Scientist: The target is a DUF1805 domain-containing protein from Massilicoli timonensis, possibly just one domain of it. The binder is a nanobody, numbered sequentially rather than by an antibody scheme.

Target: MKTMQLHGEYFIAVTIRLPHNEIRLITCTHGILCTAQFSVSFTQEHRSQCVMAIVEQGDSFEELLESQIISCTAAAAAKGITVGMSGEEALFGMFS

Starting nanobody: EVQLVESGGGLVQAGGSLRLSCVASGISVSDFFFAWYRQPPGNERDWVATIGRGYIGVADSVKGRFTVSRDNAKNTLYLQMNSLEPEDTATYYCWDIRNRIWGQGTLVTVSS

What is the site like?

Colleague: The target's helices present acidic Glu66, Glu88 and Glu89 and aromatic Phe92 and Phe95, while a loop carries His7 and a strand Glu9. All structures and outcomes here are computed predictions, not assay measurements.

Scientist: The first round combines Y55H in CDR2 with I97V and R98T in CDR3. Does that tend to improve or spoil predicted binding?

Colleague: It tends to spoil it, and no reliable pose emerges. In the starting design, Tyr55 hydrogen-bonds to the target's Glu9, Ile97 lies against its His7, Glu88 and Phe92, and Arg98 forms a salt bridge with its Glu89. Shorter side chains may fall short of those partners.

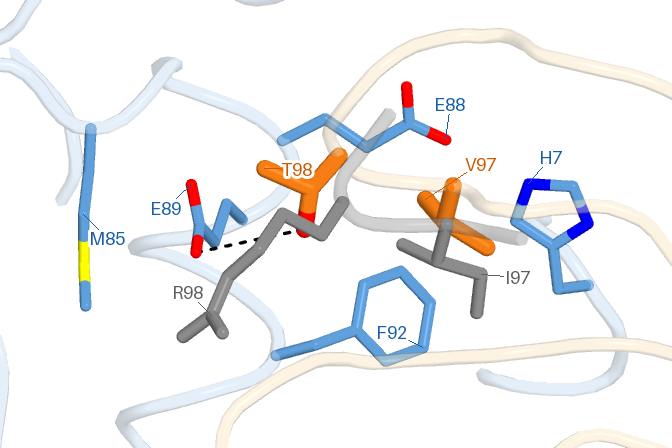
I97V and R98T near target His7, Glu88, Glu89 and Phe92, with old side chains gray, new ones orange and target residues blue. Dashes in these pictures mark polar contacts in a single prediction; only those that persist from model to model count as bonds in the text.

Scientist: Will the target be bound less tightly after T50D in CDR2 with I97N and R100K in CDR3?

Colleague: Yes, far less tightly, by prediction, with the placement uncertain. Thr50 hydrogen-bonds to the target's His7 backbone, and Arg100 pairs with its Glu62, Glu66 and Glu88. Adding an acid near this acidic surface and making position 97 polar could both be costly.

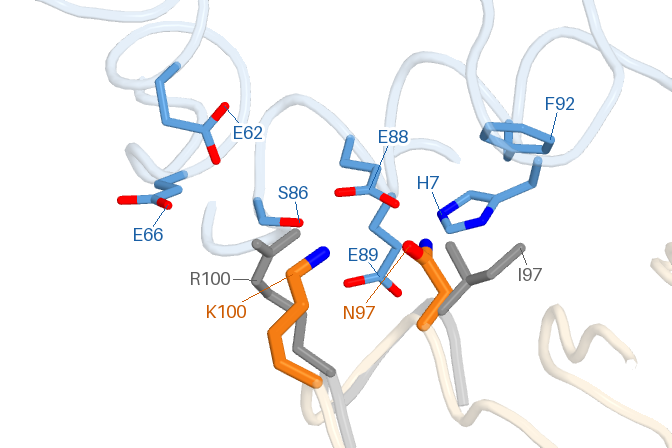
I97N and R100K overlaid on the earlier pose, near target His7, Glu66 and Glu88.

Scientist: Would R98K alone hurt the binder's grip?

Colleague: No, predicted binding holds about steady. Lysine gives up the salt bridge to the target's Glu89 but still rests against it and hydrogen-bonds to its Gly84 backbone, perhaps an even trade. The starting design remains the current lead.

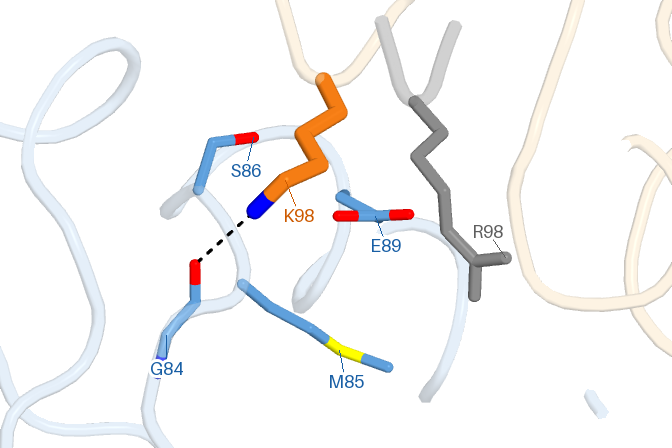
R98K beside target Gly84 and Glu89.

Scientist: Tell me what F32L in CDR1, with R53K, Y55D and R100Q, does to affinity.

Colleague: It lowers predicted affinity sharply, leaving no dependable pose. Phe32 covers the target's Glu89, Phe92 and Gly93, and Arg53, in CDR2, hydrogen-bonds to its Lys79 backbone. Aspartate at 55 would face the target's Glu9, and glutamine at 100 cannot form salt bridges, so charge is a plausible culprit.

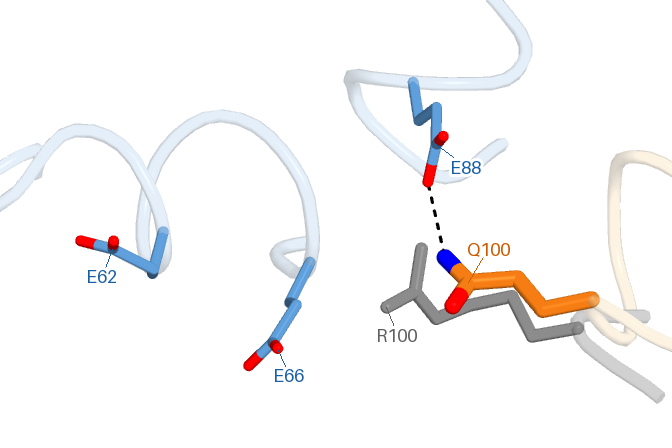
R100Q near target Glu62, Glu66 and Glu88.

Scientist: Do F32Q, R53L and Y55D together improve affinity?

Colleague: No, predicted affinity drops steeply, again without a trustworthy pose. The binder loses an aromatic ring at 32 and a hydrogen-bonding side chain at 53. Repulsion between Asp55 and the target's Glu9 may contribute, but that swap is not isolated.

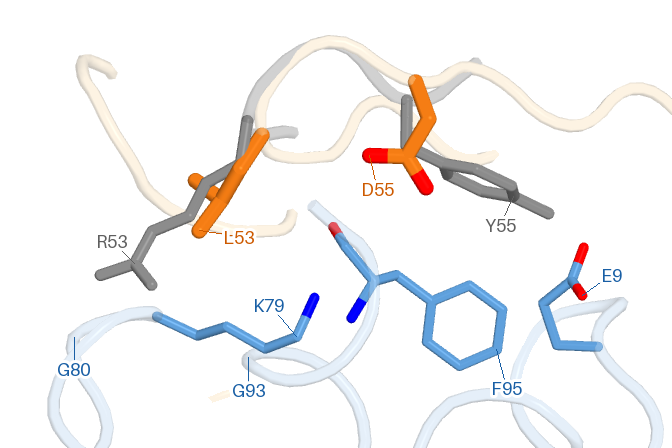
R53L and Y55D overlaid on the earlier pose, near target Glu9 and Lys79.

Scientist: Does G57R, in CDR2, tend to improve or spoil binding?

Colleague: It tends to improve predicted binding. Glycine makes no lasting contact, whereas arginine reaches the target's Glu9 and forms a salt bridge, which probably explains the gain. Tyr55 also settles against the target's Phe92. This becomes the current lead.

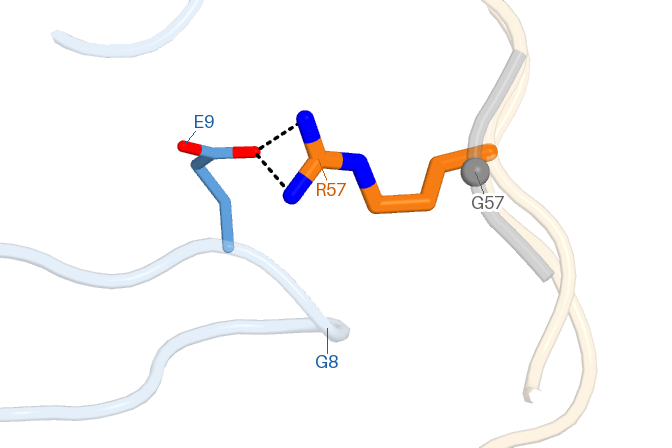
G57R near target Gly8 and Glu9.

Scientist: Will the target be bound less tightly after F33P in CDR1, with R53Y, I97V and R100K?

Colleague: Yes, the prediction is much weaker, and the pose is unresolved. In the current lead, Phe33 lies on the target's Phe92 and Gly93, Arg53 bonds to its Gly80 backbone, and Arg100 pairs with its Glu88. Proline might distort CDR1, though any of these swaps could be responsible.

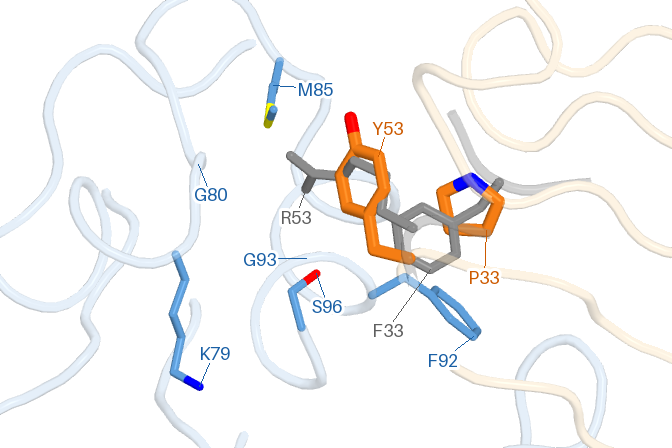
R53Y and F33P overlaid on the earlier pose, near target Gly80 and Phe92.

Scientist: Would F32E, Y55K and R98W hurt the grip?

Colleague: Yes, they are predicted to weaken it greatly, with no convincing pose. Phe32 and Arg98 both meet the target's Glu89, so the swaps put an acid near it while removing its positive partner. Lysine may also suit the target's Phe92 and Phe95 less than Tyr55 does.

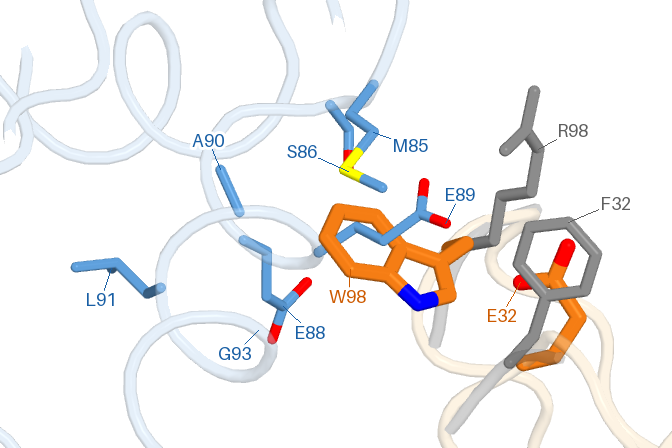
R98W and F32E overlaid on the earlier pose, near target Glu89.

Scientist: What does Y55M alone do to affinity?

Colleague: It lowers predicted affinity. Methionine touches the target's Glu9 and Phe92, but lacks tyrosine's hydrogen bond to Glu9 and its contact with Phe95. The binder's Arg53 also loses its backbone bond. Those losses probably matter in this setting, and Tyr55 stays.

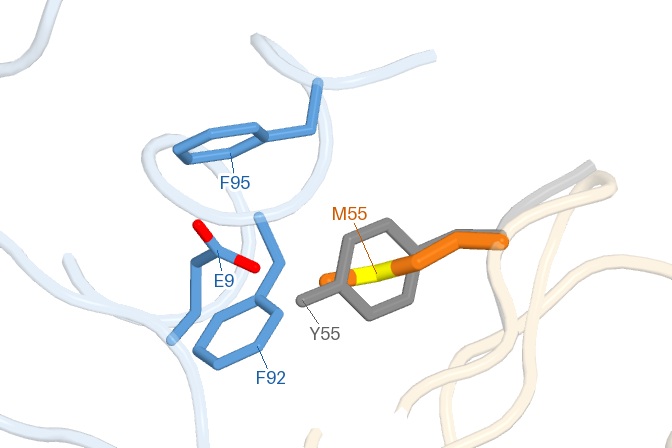
Y55M near target Glu9, Phe92 and Phe95.

Scientist: Does Y55M combined with F33S and I97L improve affinity?

Colleague: Yes, predicted affinity improves greatly, giving a new current lead. Ser33 only grazes the target where phenylalanine sat on Phe92. Leu97 keeps the target's His7 and Glu88, adds Glu89 and Phe92, and makes a backbone hydrogen bond to Ser86. Met55 now lies across the target's Phe92, Phe95 and Ser96.

The target's His7 also changes partners, bonding through its side chain to Thr50 and losing its bonds to framework Tyr37 and Trp47. Perhaps the smaller residue at 33 lets the interface reseat. Methionine alone fared worse, so the credit belongs to the combination.

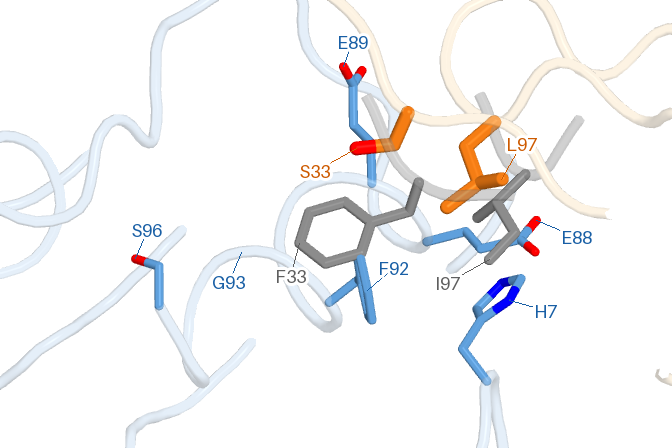
I97L and F33S near target His7, Glu88, Glu89 and Phe92.

Scientist: Does V58Y, in CDR2, tend to improve or spoil binding?

Colleague: It tends to spoil predicted binding badly. Neither valine nor tyrosine keeps any contact with the target, so the contacts don't explain it.

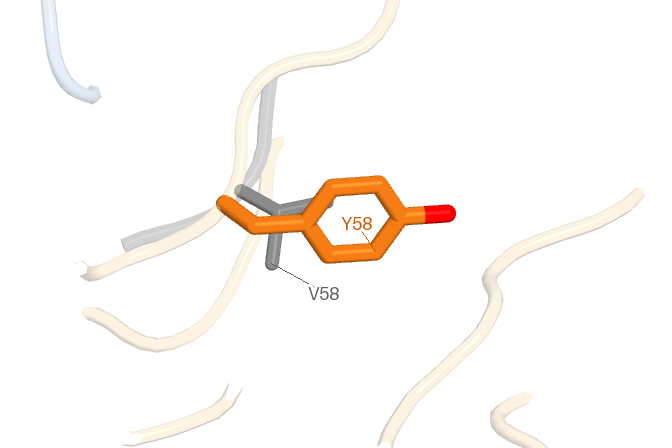
V58Y, with no target residue close enough to draw.

Scientist: Will the target be bound less tightly after S33T?

Colleague: Yes, far less tightly in the prediction. Threonine's extra methyl comes with firmer contact on the target's Phe92, but His7 returns to its earlier partners, Tyr37 and Trp47, and Thr50 bonds only to its backbone. Even a little added bulk seems to undo the new seating.

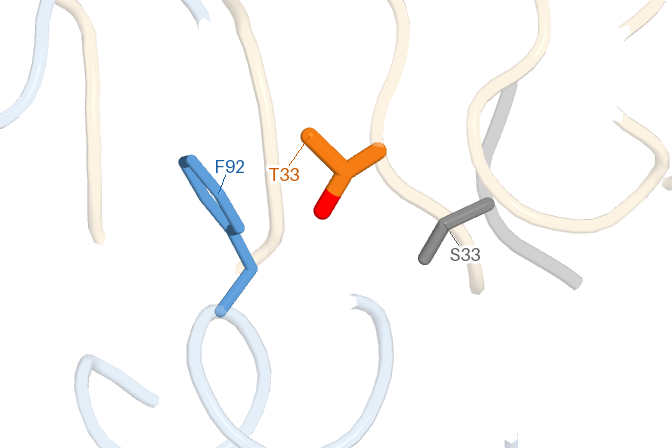
S33T beside target Phe92.

Scientist: Would S33I, G52Y in CDR2 and R98P hurt the grip?

Colleague: Yes, predicted binding weakens severely. Ile33 and Tyr52 press on the target's Phe92, which serine and glycine only brush, while Thr50 and Met55 lose hold of it. Proline also forfeits the salt bridge to the target's Glu89. Crowding and lost charge may both count.

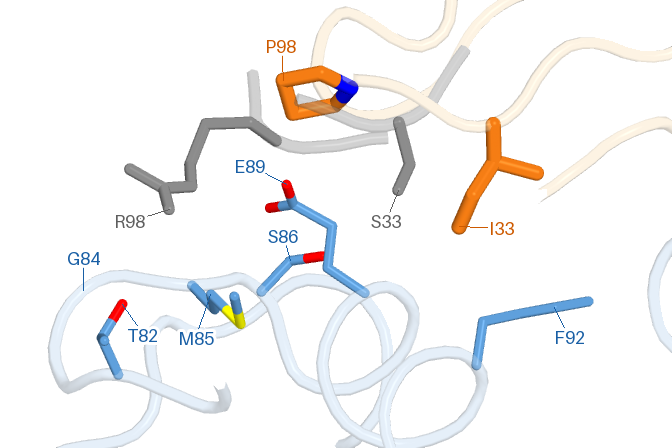
R98P and S33I near target Glu89 and Phe92.

Scientist: Tell me what F32Q and A35Y in CDR1, with R98L, do to affinity.

Colleague: They lower predicted affinity heavily, and no pose is credible. Phe32 only skims the target's Glu89, and Ala35 its His7, where tyrosine may not fit. Leucine cannot replace Arg98's salt bridge to the target's Glu89.

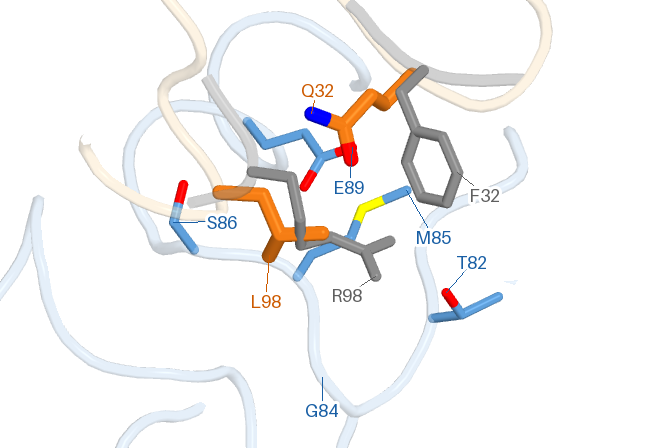
R98L and F32Q overlaid on the earlier pose, near target Met85 and Glu89.

Scientist: Do D31N and F32H in CDR1, G54N in CDR2 and N99S in CDR3 improve affinity?

Colleague: Yes, predicted affinity improves, and this becomes the current lead. Asn31 comes just within reach of the target's Glu89, His32 grazes it as phenylalanine did, and Asn54 newly brushes its Lys79 and Ser96. Position 99 stays out of contact. Ser33 gains a backbone hydrogen bond to the target's Glu89, though Leu97 leaves Phe92. Removing an acid near Glu89 may help, but no swap is isolated.

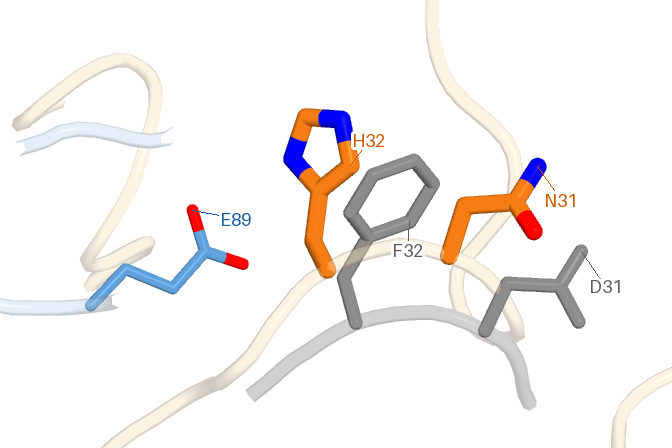
F32H and D31N near target Glu89.

Scientist: Do S33N, G52N and R57K tend to improve or spoil binding?

Colleague: They tend to spoil predicted binding considerably. Asn33 keeps the backbone bond to the target's Glu89, and Lys57 the salt bridge to its Glu9. But Asn52 now presses on the target's Phe92, position 57 loses that ring, and Thr50 loses its bond to His7. Added bulk may again shift the fit.

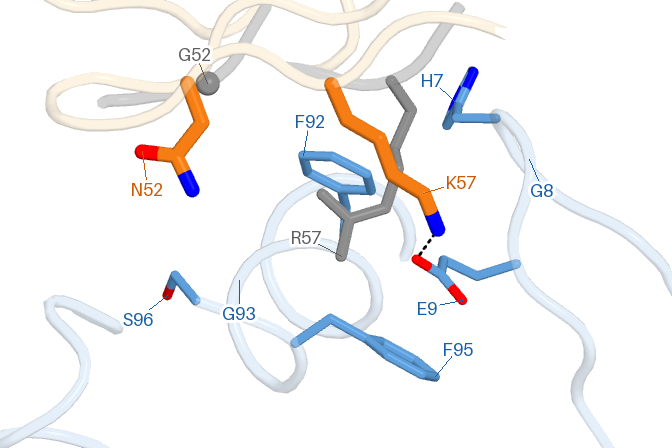
R57K and G52N near target His7, Glu9 and Phe92.

Scientist: Will the target be bound less tightly after R100V?

Colleague: Yes, far less tightly by prediction, with no reliable pose. Arg100 bonds to the target's Leu65 backbone, lies along its Glu66 and pairs with its Glu88. Short, uncharged valine is ill-equipped for that, which suggests the arginine is an anchor.

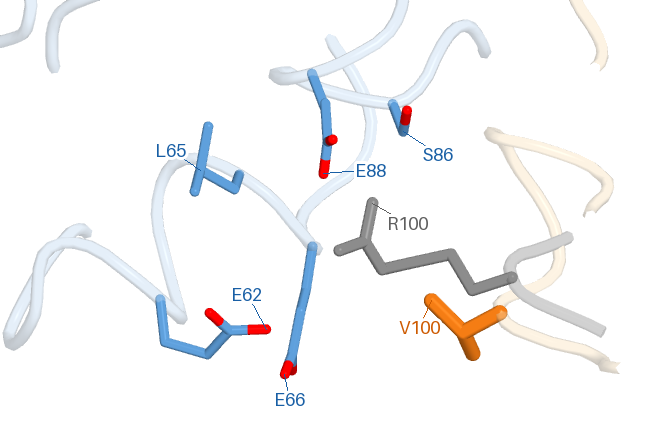
R100V overlaid on the earlier pose, near target Leu65, Glu66 and Glu88.

Scientist: Which design comes out best overall?

Colleague: The one carrying D31N, F32H, F33S, G54N, Y55M, G57R, I97L and N99S. It is predicted to bind far better than the start, with a confidently modelled interface.

Final nanobody: EVQLVESGGGLVQAGGSLRLSCVASGISVSNHSFAWYRQPPGNERDWVATIGRNMIRVADSVKGRFTVSRDNAKNTLYLQMNSLEPEDTATYYCWDLRSRIWGQGTLVTVSS

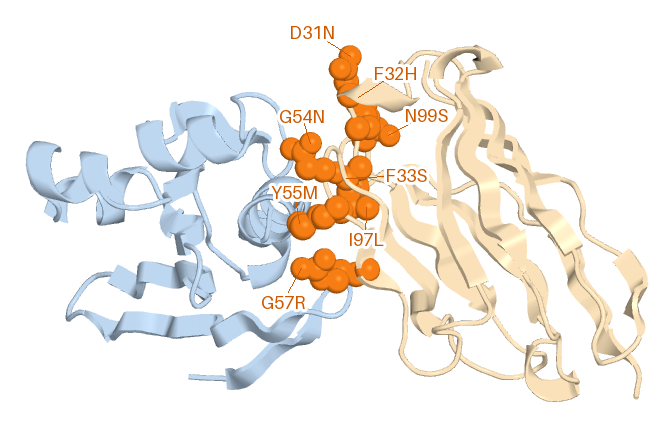
The final complex, with the target pale blue, the binder pale orange and changed side chains as orange spheres.

Scientist: So what does this target want from a binder?

Colleague: The predictions favor long, positive side chains facing its acids: binder Arg57 for Glu9, Arg100 for Glu88, and Arg98 for Glu89, although lysine serves about equally at 98 in the starting design. Arg53 adds a hydrogen bond to the target's Gly80 backbone.

They also favor binder Trp47, Thr50 and Leu97 around the target's His7, and nonpolar Met55 over its Phe92 and Phe95, provided methionine comes with the swaps to Ser33 and Leu97.

They argue against enlarging Ser33, putting tyrosine at 58 or replacing Arg100 with valine. Less certainly, since the evidence comes from combined swaps, they disfavor bulk at 35 or 52, losing the charge at 98, and adding acids to the binding face.